Fitting a minibinder to a Paramecium ubiquitin-like protein

A glutamate sits near the start of a helix, its negative charge just one turn from a patch of greasy side chains. It belongs to our target, a ubiquitin-like domain-containing protein from Paramecium. All structures and binding outcomes here are computed predictions, and none comes from an experiment.

Target sequence: MIIYGAFDKKFSNNRINMKPFQVDISPNSTIEELKILITLQFTNLSLEEFDILNSQGIRQREISSVQGLYQERQDVIQIFVANSSNLNAACCNLI

Starting binder, 63 residues: MEEEEEEEEEREERRFRRMIRILFRIAKKMGDEELVEYLEELKHNKDYKEAREIFAEFLRSRR

Modelled complex:
């Protein structure tokens, strides 16, 4: 399963070249495990400083399955890396 | 002098500990005691490279 990642516009970390990336991961893996793989590509990125957003901008819980990132009618699974301030992730109720 | 290098080292160590904990959880769920023993050696030796390689392999092929 290939996931396409990009850094959210508000994400800021001067130690990292924040270019788009790809991750190959099993759909049975957790978001926590996905985050760790991302830090292997961006070694200056700490696990505590970012969250994973789905293609809708909704923050994913670390215990959630990566399979939940899949959305029907999409050929590409897209995620975003965002600061743990999570301002954009709070929209899943009403907005 | 090299405080930035020491921070990177600390960051890598925190990542290593998280990876090792996850790998132990996977190995115990599989019931693979030989892998658990191997992981204990990796943890003791702080073999970051091997842990990274095993971690990536498990997450690609995990069932």
């Amino acid at each position: 399963m290939i996931i396409y990642g990009a850094f959210d516009k508000k994400f800021s970390n001067n130690r990292i070249n924040m270019k788009p990336f790809q991750v190959d991961i099993s759909p049975n893996s957790t978001i926590e495990e996905l985050k760790i793989l991302i830090t292997l590509q961006f070694t200056n990125l700490s696990l505590e400083e970012f969250d994973i957003l789905n293609s809708q901008g909704i923050r994913q819980r670390e215990i959630s399955s990566v399979q939940g990132l899949y959305q029907e009618r999409q050929d590409v699974i897209q995620i975003f890396v965002a600061n743990s301030s999570n301002l954009n992730a709070a929209c899943c109720n009403l907005i | 002098m090299e405080e930035e290098e020491e921070e990177e080292e600390e960051r890598e160590e925190r990542r290593f500990r998280r990876m090792i904990r996850i790998l132990f959880r996977i190995a115990k769920k599989m019931g693979d005691e030989e892998l658990v023993e191997y992981l204990e050696e990796l943890k003791h030796n702080k073999d970051y490279k091997e842990a990274r390689e095993i971690f990536a392999e498990f997450l690609r092929s995990r069932r």

That glutamate is target E33, and the patch is I36, L37 and L40. The binder's first helix lays M19 and I22 across this surface, while its third contributes R52, F55 and L59. Around the edges, binder R18 and R62 form salt bridges with target E32 and E33, respectively, and binder R11 hydrogen bonds to the target loop at T43 and N44.

Each round makes substitutions in the binder and compares the result with the running best, initially the starting design.

Problem: With R14E/R63G, would you expect a stronger or weaker binder?

Solution: Neither; predicted binding is comparable. Binder R14 only grazes target S46 and E48, and glutamate there makes no lasting contact. At the binder's tail, G63 trades a faint touch on target N28 for a backbone hydrogen bond to S26. Neither arginine seems to have had much to lose. The starting design stays.

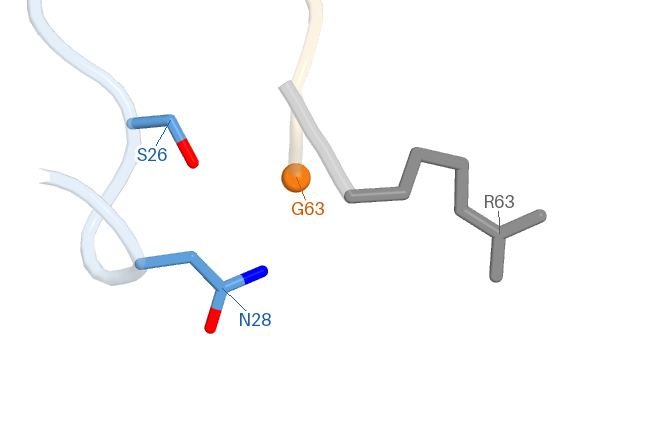
R63G near target S26 and N28, with the old side chain gray, the new residue orange and target residues blue. Throughout, dashed lines are the polar contacts of just the one model drawn; only those that persist from model to model count as bonds in the text.

Problem: Rate R18Q/M19E for predicted binding: helps, hurts, or neutral?

Solution: It hurts badly, and the variant cannot be placed reliably on the target. Binder R18 had paired with target E32 and leaned on I36 and L47, while binder M19 covered target I36 and L40. Removing a positive charge and putting a negative one against a greasy patch could both be costly.

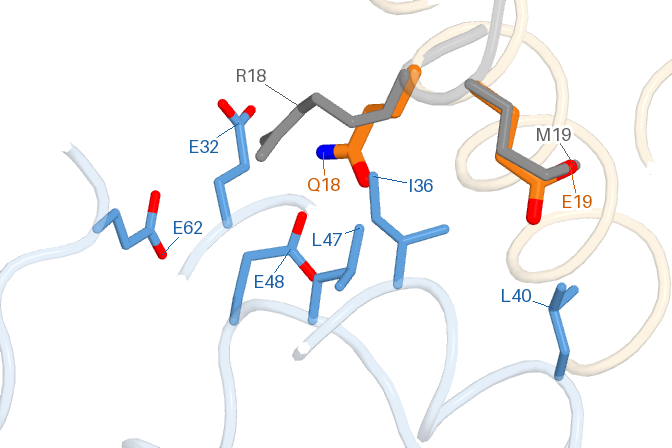
R18Q/M19E laid onto the earlier pose, beside target E32, I36, L40, L47, E48 and E62.

Problem: Is the E8D/L59Y variant predicted to lose affinity?

Solution: No, modelled affinity is preserved, and the running best stands. Binder Y59 keeps the leucine's contacts with target E33 and L37, reaches S29 and hydrogen bonds to E33, but gives up I25 and a backbone bond to S26. These changes may roughly cancel. Binder D8 loses only a glancing contact with target N44.

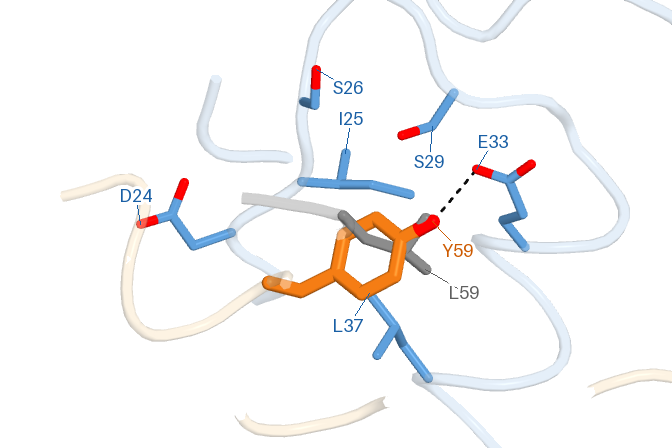
L59Y among target D24, I25, S26, S29, E33 and L37.

Problem: Does R15I/R25K improve predicted binding?

Solution: No, it is roughly neutral and is not kept. Binder R15 hydrogen bonds to the backbone of target T39 and rests against T39 and L40. Isoleucine cannot make that bond, but touches target T39 and L47, so nonpolar contact may compensate. Binder position 25 has no stable partner with either residue.

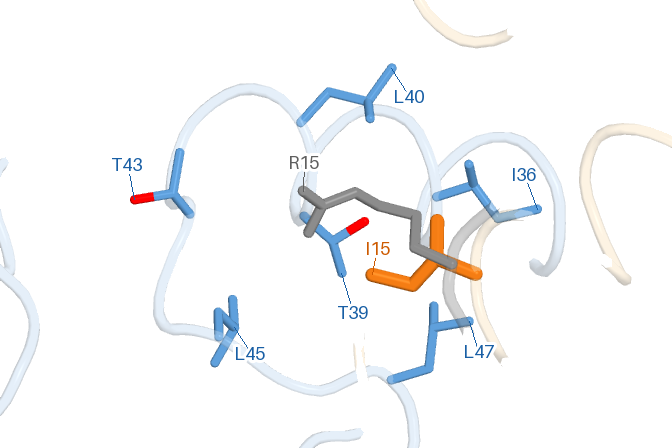
R15I with target I36, T39, L40, T43, L45 and L47.

Problem: If R15A/F55Y were made, would you predict a stronger or weaker binder?

Solution: Much weaker in the prediction, with no dependable bound arrangement. Alanine removes binder R15's reach to target T39 and L40. Tyrosine adds a hydroxyl to binder F55, whose ring lies against target E33, I36 and L37. Burying that polar group could be expensive, but the two effects cannot be separated.

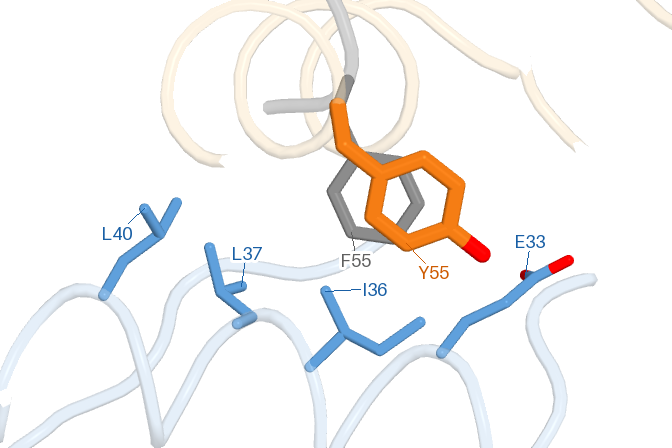
F55Y against target E33, I36, L37 and L40.

Problem: How would you rate R18K/F58M: helpful, harmful, or neutral?

Solution: Helpful to predicted binding, and this becomes the running best. Binder K18 still touches target L47 but lacks the arginine's salt bridge to E32 and its contact with I36. Binder position 58, in the third helix, has no steady hold on the target before or after. The contacts do not explain the gain.

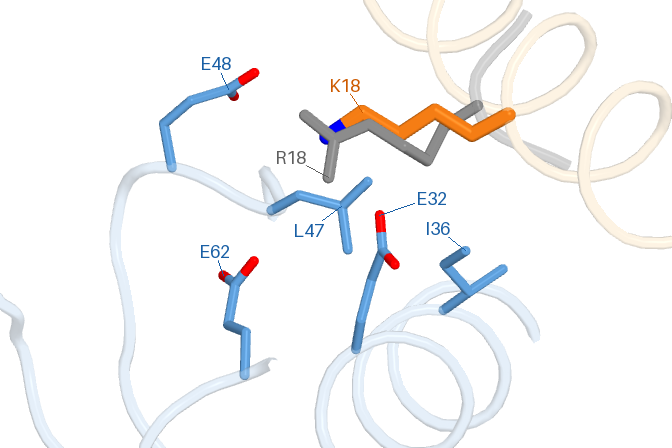
R18K near target E32, I36, L47, E48 and E62.

Problem: Does M1N/L59I cost the binder predicted affinity?

Solution: No, computed affinity rises, and both substitutions are carried forward. Binder I59 retains contact with target E33 and L37 and the backbone bond to S26, while adding contact with I25 and a backbone hydrogen bond to S29. Isoleucine branches closer to the backbone than leucine and may seat this helix end better. Binder position 1 has no regular target contact, making I59 the likelier contributor, though it is not tested alone.

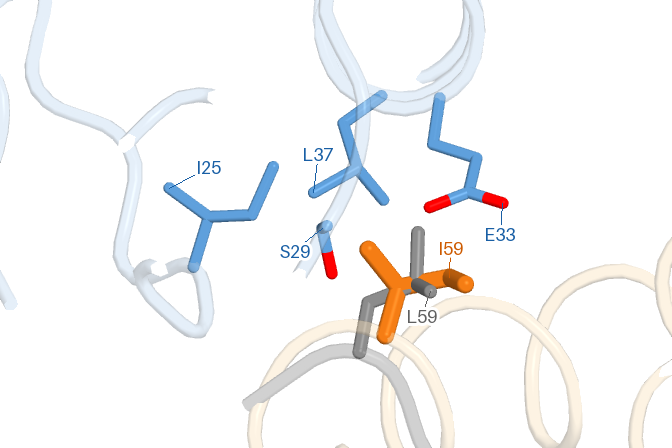
L59I beside target I25, S29, E33 and L37.

Problem: Is binding expected to improve with R52L/R63N?

Solution: No, predicted binding is far worse. Binder L52 touches target L40 just as the arginine does, while binder N63 loses the tail's backbone hydrogen bond to target N28. Farther off, binder R11 loses its bond to target T43 and its packing against N44. The damage may therefore extend beyond the substituted positions.

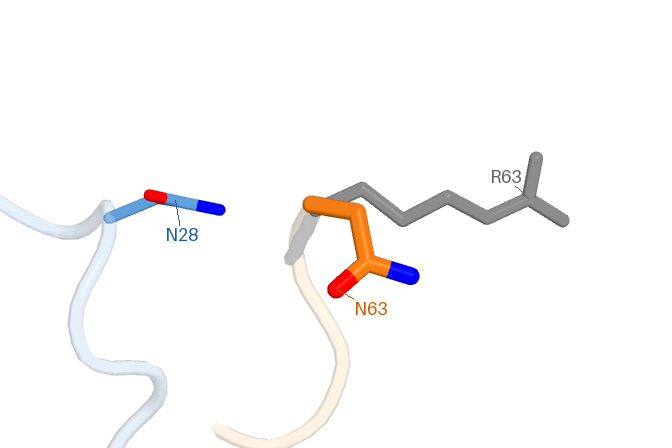
R63N next to target N28.

Problem: Would you call an I22P/R62K variant a stronger or weaker predicted binder?

Solution: Far weaker, and the modelled complex is too uncertain to read. Binder I22 had rested on target E33, and binder R62 had formed a salt bridge with it. Lysine preserves that positive charge. Proline, however, lacks the backbone hydrogen a helix needs, so disruption of the first helix is a plausible cause.

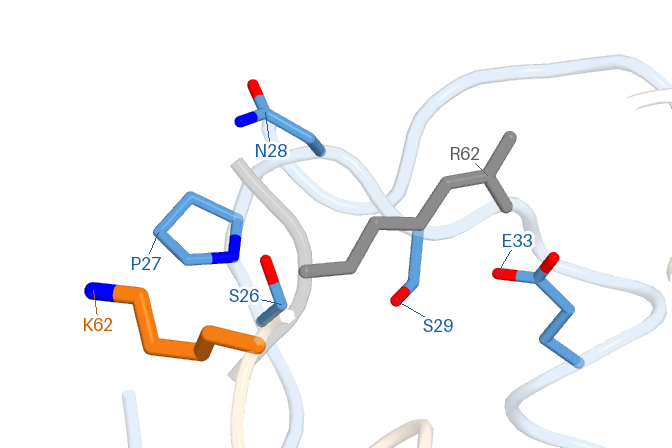
R62K with target S26, P27, N28, S29 and E33.

Problem: Does R14K/R15F help, hurt, or make no difference?

Solution: It hurts predicted binding greatly. Binder K14 loses the salt bridge that R14 makes with target E48 in the running best. Binder F15 spreads over target I36, T39, L40 and L47 but cannot hydrogen bond to T39, and binder R11 loses contacts with target T43, N44 and S46. Extra greasy contact apparently fails to cover these losses, even with a new bridge from binder K18 to target E32.

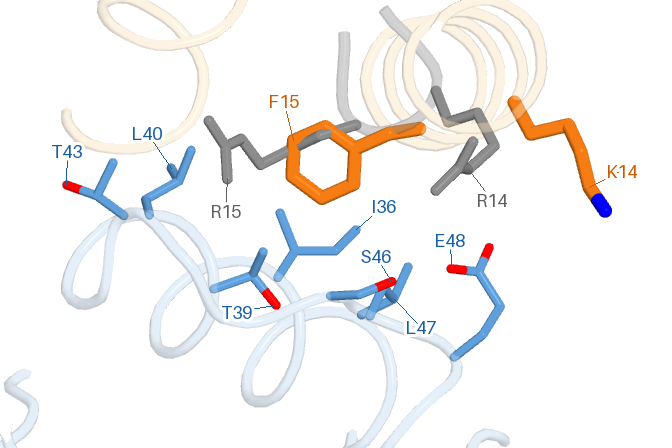
R14K/R15F facing target I36, T39, L40, T43, S46, L47 and E48.

Problem: Does the R52F/F55V variant lose modelled affinity?

Solution: Yes, a large loss is predicted. Binder F52 touches target T39 as well as L40, but the small V55 no longer holds target E33, I36 and L37. The whole binder shifts, and its R11 again loses contacts with the target loop. A ring at position 52 seems unable to stand in for one at 55.

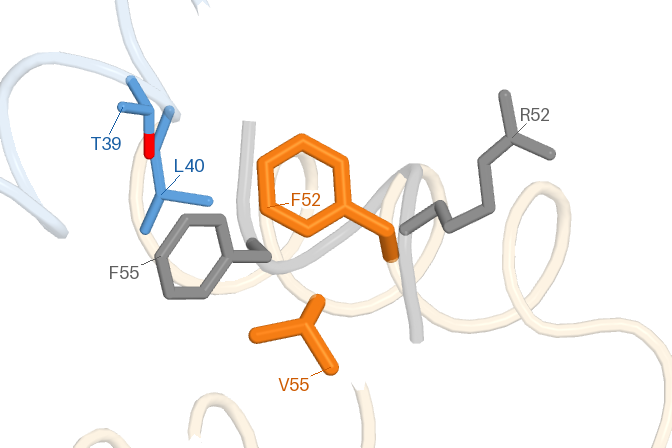
R52F/F55V, with the old binder laid onto the new pose, near target T39 and L40.

Problem: Does R62K/R63N improve computed binding?

Solution: Yes, and it becomes the running best. Binder K62 keeps the backbone bond to target S26 and the salt bridge to E33, and also settles against S29. Binder N63 loses the bond to target N28. Each substitution has already appeared in a much poorer variant, which now points suspicion at their earlier partners, I22P and R52L.

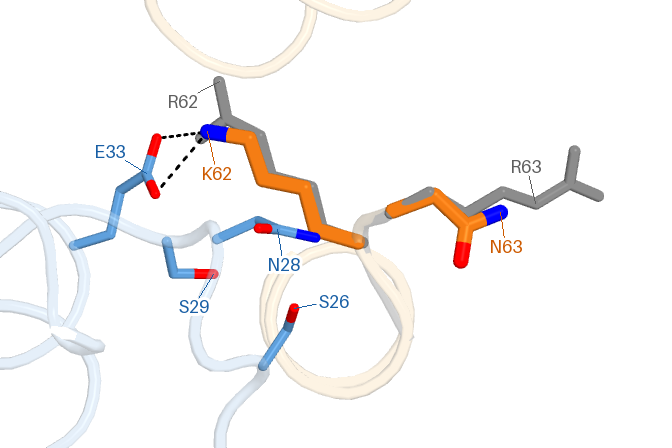
R62K/R63N beside target S26, N28, S29 and E33.

Problem: With K18R/A56V in place, would you expect stronger or weaker binding?

Solution: Neither; the prediction is much as before, so the pair is not kept. Binder R18 exchanges the lysine's contact with target L47 for one with I36 and salt bridges to target E32 and E62. Binder V56 firms up a marginal contact with target L37. Exposed salt bridges often gain little over contact with water, which may explain the tie.

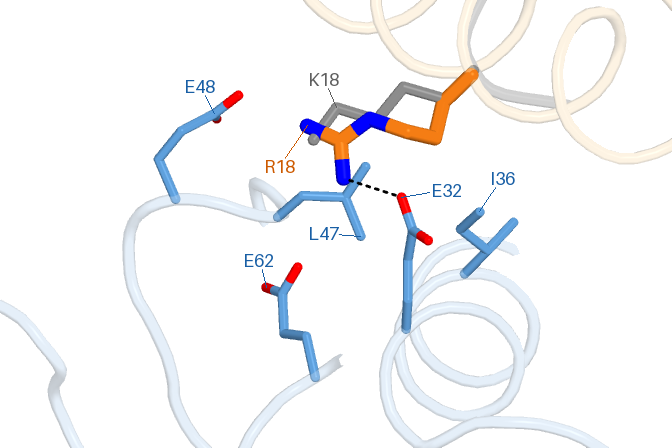
K18R among target E32, I36, L47, E48 and E62.

Problem: Rate K43R/R60A: helps, hurts, or neutral?

Solution: Neutral for predicted binding, leaving the running best unchanged. Binder position 43, in the second helix, has no lasting target contact either way. Binder A60 still touches target D24, suggesting that this contact needs neither the length nor the charge of arginine.

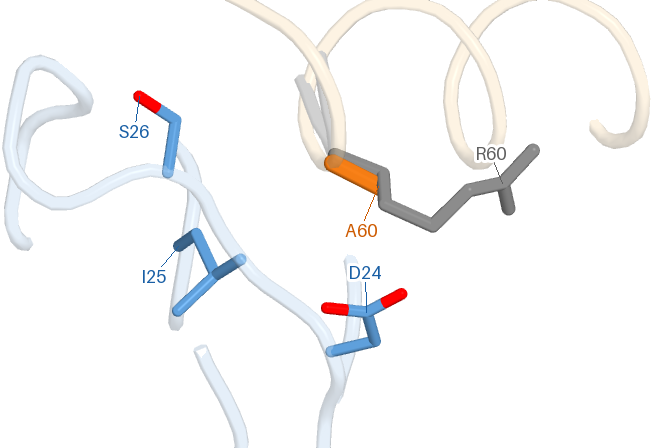
R60A near target D24, I25 and S26.

Problem: Is M19F/I59Q expected to lose affinity?

Solution: Yes, predicted affinity falls sharply, and no convincing complex emerges. Binder M19 had fitted against target I36 and L40, where a rigid ring may be awkward. Binder I59 had met target I25, E33 and L37, and polar glutamine may suit that partly greasy spot less well than leucine, isoleucine or tyrosine. Either substitution could be responsible.

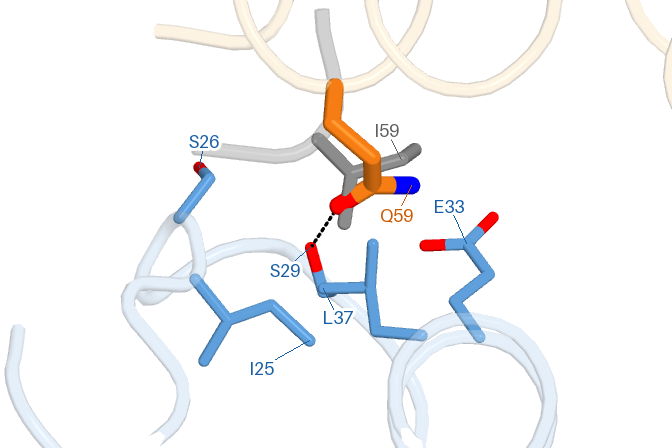
I59Q with target I25, S26, S29, E33 and L37.

Problem: Does R14K/K28R strengthen modelled binding?

Solution: No, it is about level and is not carried forward. This time binder K14 keeps the salt bridge with target E48 and lies against that residue, while binder position 28 stays out of steady contact. Lysine can evidently serve at 14, which makes R15F the likelier culprit in the earlier R14K/R15F round.

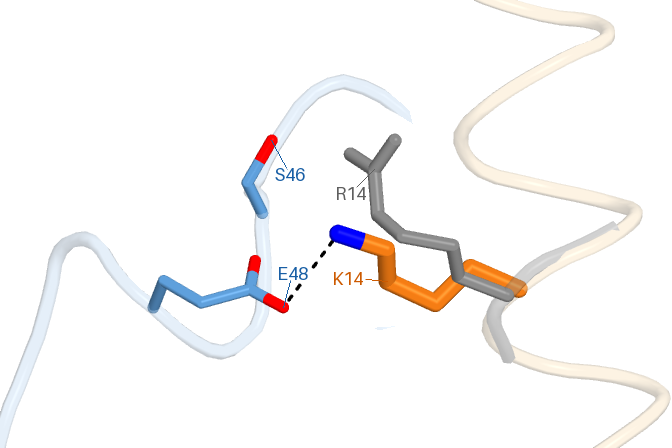
R14K beside target S46 and E48.

Problem: If I22T/F55K were made, would the predicted binder be stronger or weaker?

Solution: Much weaker, with no trustworthy placement in the modelled complex. Binder I22 had leaned on target E32 and E33, and binder F55 on target E33, I36 and L37. Threonine is smaller and more polar than isoleucine, and lysine brings a charge to the greasy patch. Together they probably strip away much of the nonpolar fit.

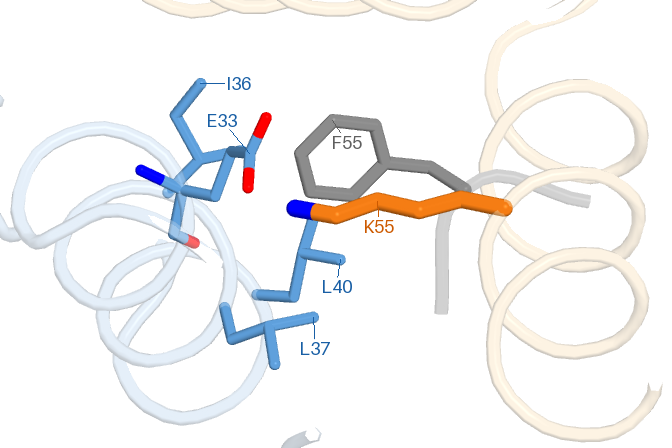
F55K laid onto the earlier pose, against target E33, I36, L37 and L40.

Problem: Is K18T/K62N helpful, harmful, or neutral?

Solution: Very harmful to predicted binding. Binder T18 touches target I36 instead of L47. Binder N62 merely rests on target S26, without the lysine's backbone bond there, its S29 contact or its E33 salt bridge. Binder I59 also loses its bond to target S29. Removing two positive charges beside an acidic surface may be the cost, although binder R21 picks up a bridge to target E32.

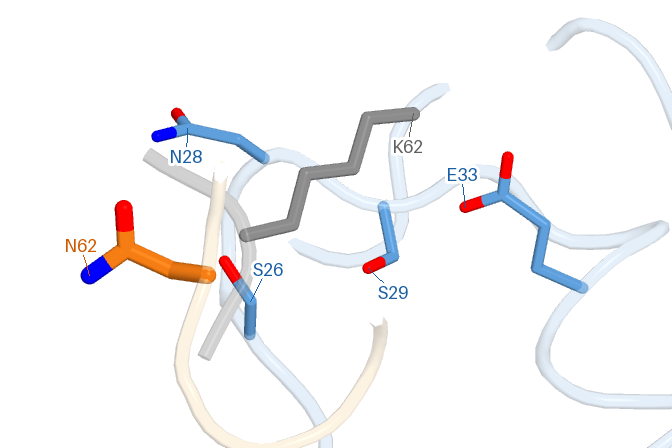
K62N near target S26, N28, S29 and E33.

The overall best design carries M1N/R18K/F58M/L59I/R62K/R63N. It is predicted to bind far better than the start, with a confidently modelled interface.

Final sequence: NEEEEEEEEEREERRFRKMIRILFRIAKKMGDEELVEYLEELKHNKDYKEAREIFAEMIRSKN

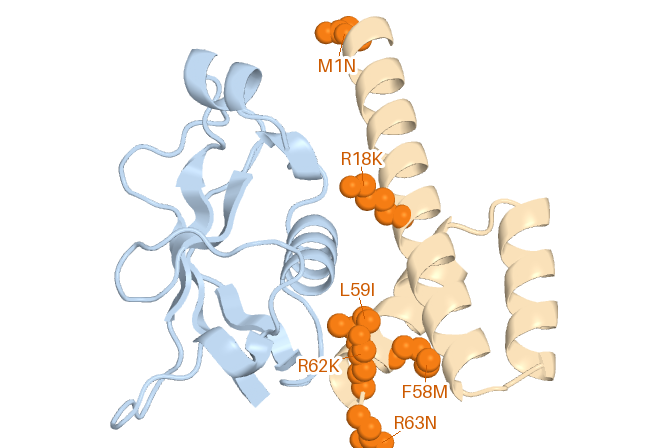
The whole final complex, with the target pale blue, the binder pale orange and side chains that differ from the start as orange spheres.

So what does this target want? The predictions favor a nonpolar center over the target helix from E32 to L40: flexible methionine at binder position 19, isoleucine at 22, phenylalanine at 55 and a sizeable hydrophobic residue at 59, where the best design has isoleucine. Binder I59 and K62 also use their backbones to hydrogen bond to target S26.

Around that center, they favor long, positively charged side chains. Binder K62 pairs with target E33, arginine or lysine at binder position 14 pairs with target E48, and either serves at binder position 18. Binder R52 covers target L40, and binder R11 holds the target loop at T43 and N44, a grip that loosens in several much poorer variants. Binder position 15 accepts arginine or isoleucine, and position 60 can shrink to alanine.

Because substitutions come in pairs, blame for any single one remains an inference. Still, the predictions argue against charged or polar residues in the greasy center, a small side chain at binder position 55, proline in the first helix, greasy replacements for binder R52, and removing the positive charges at binder positions 18 and 62 together.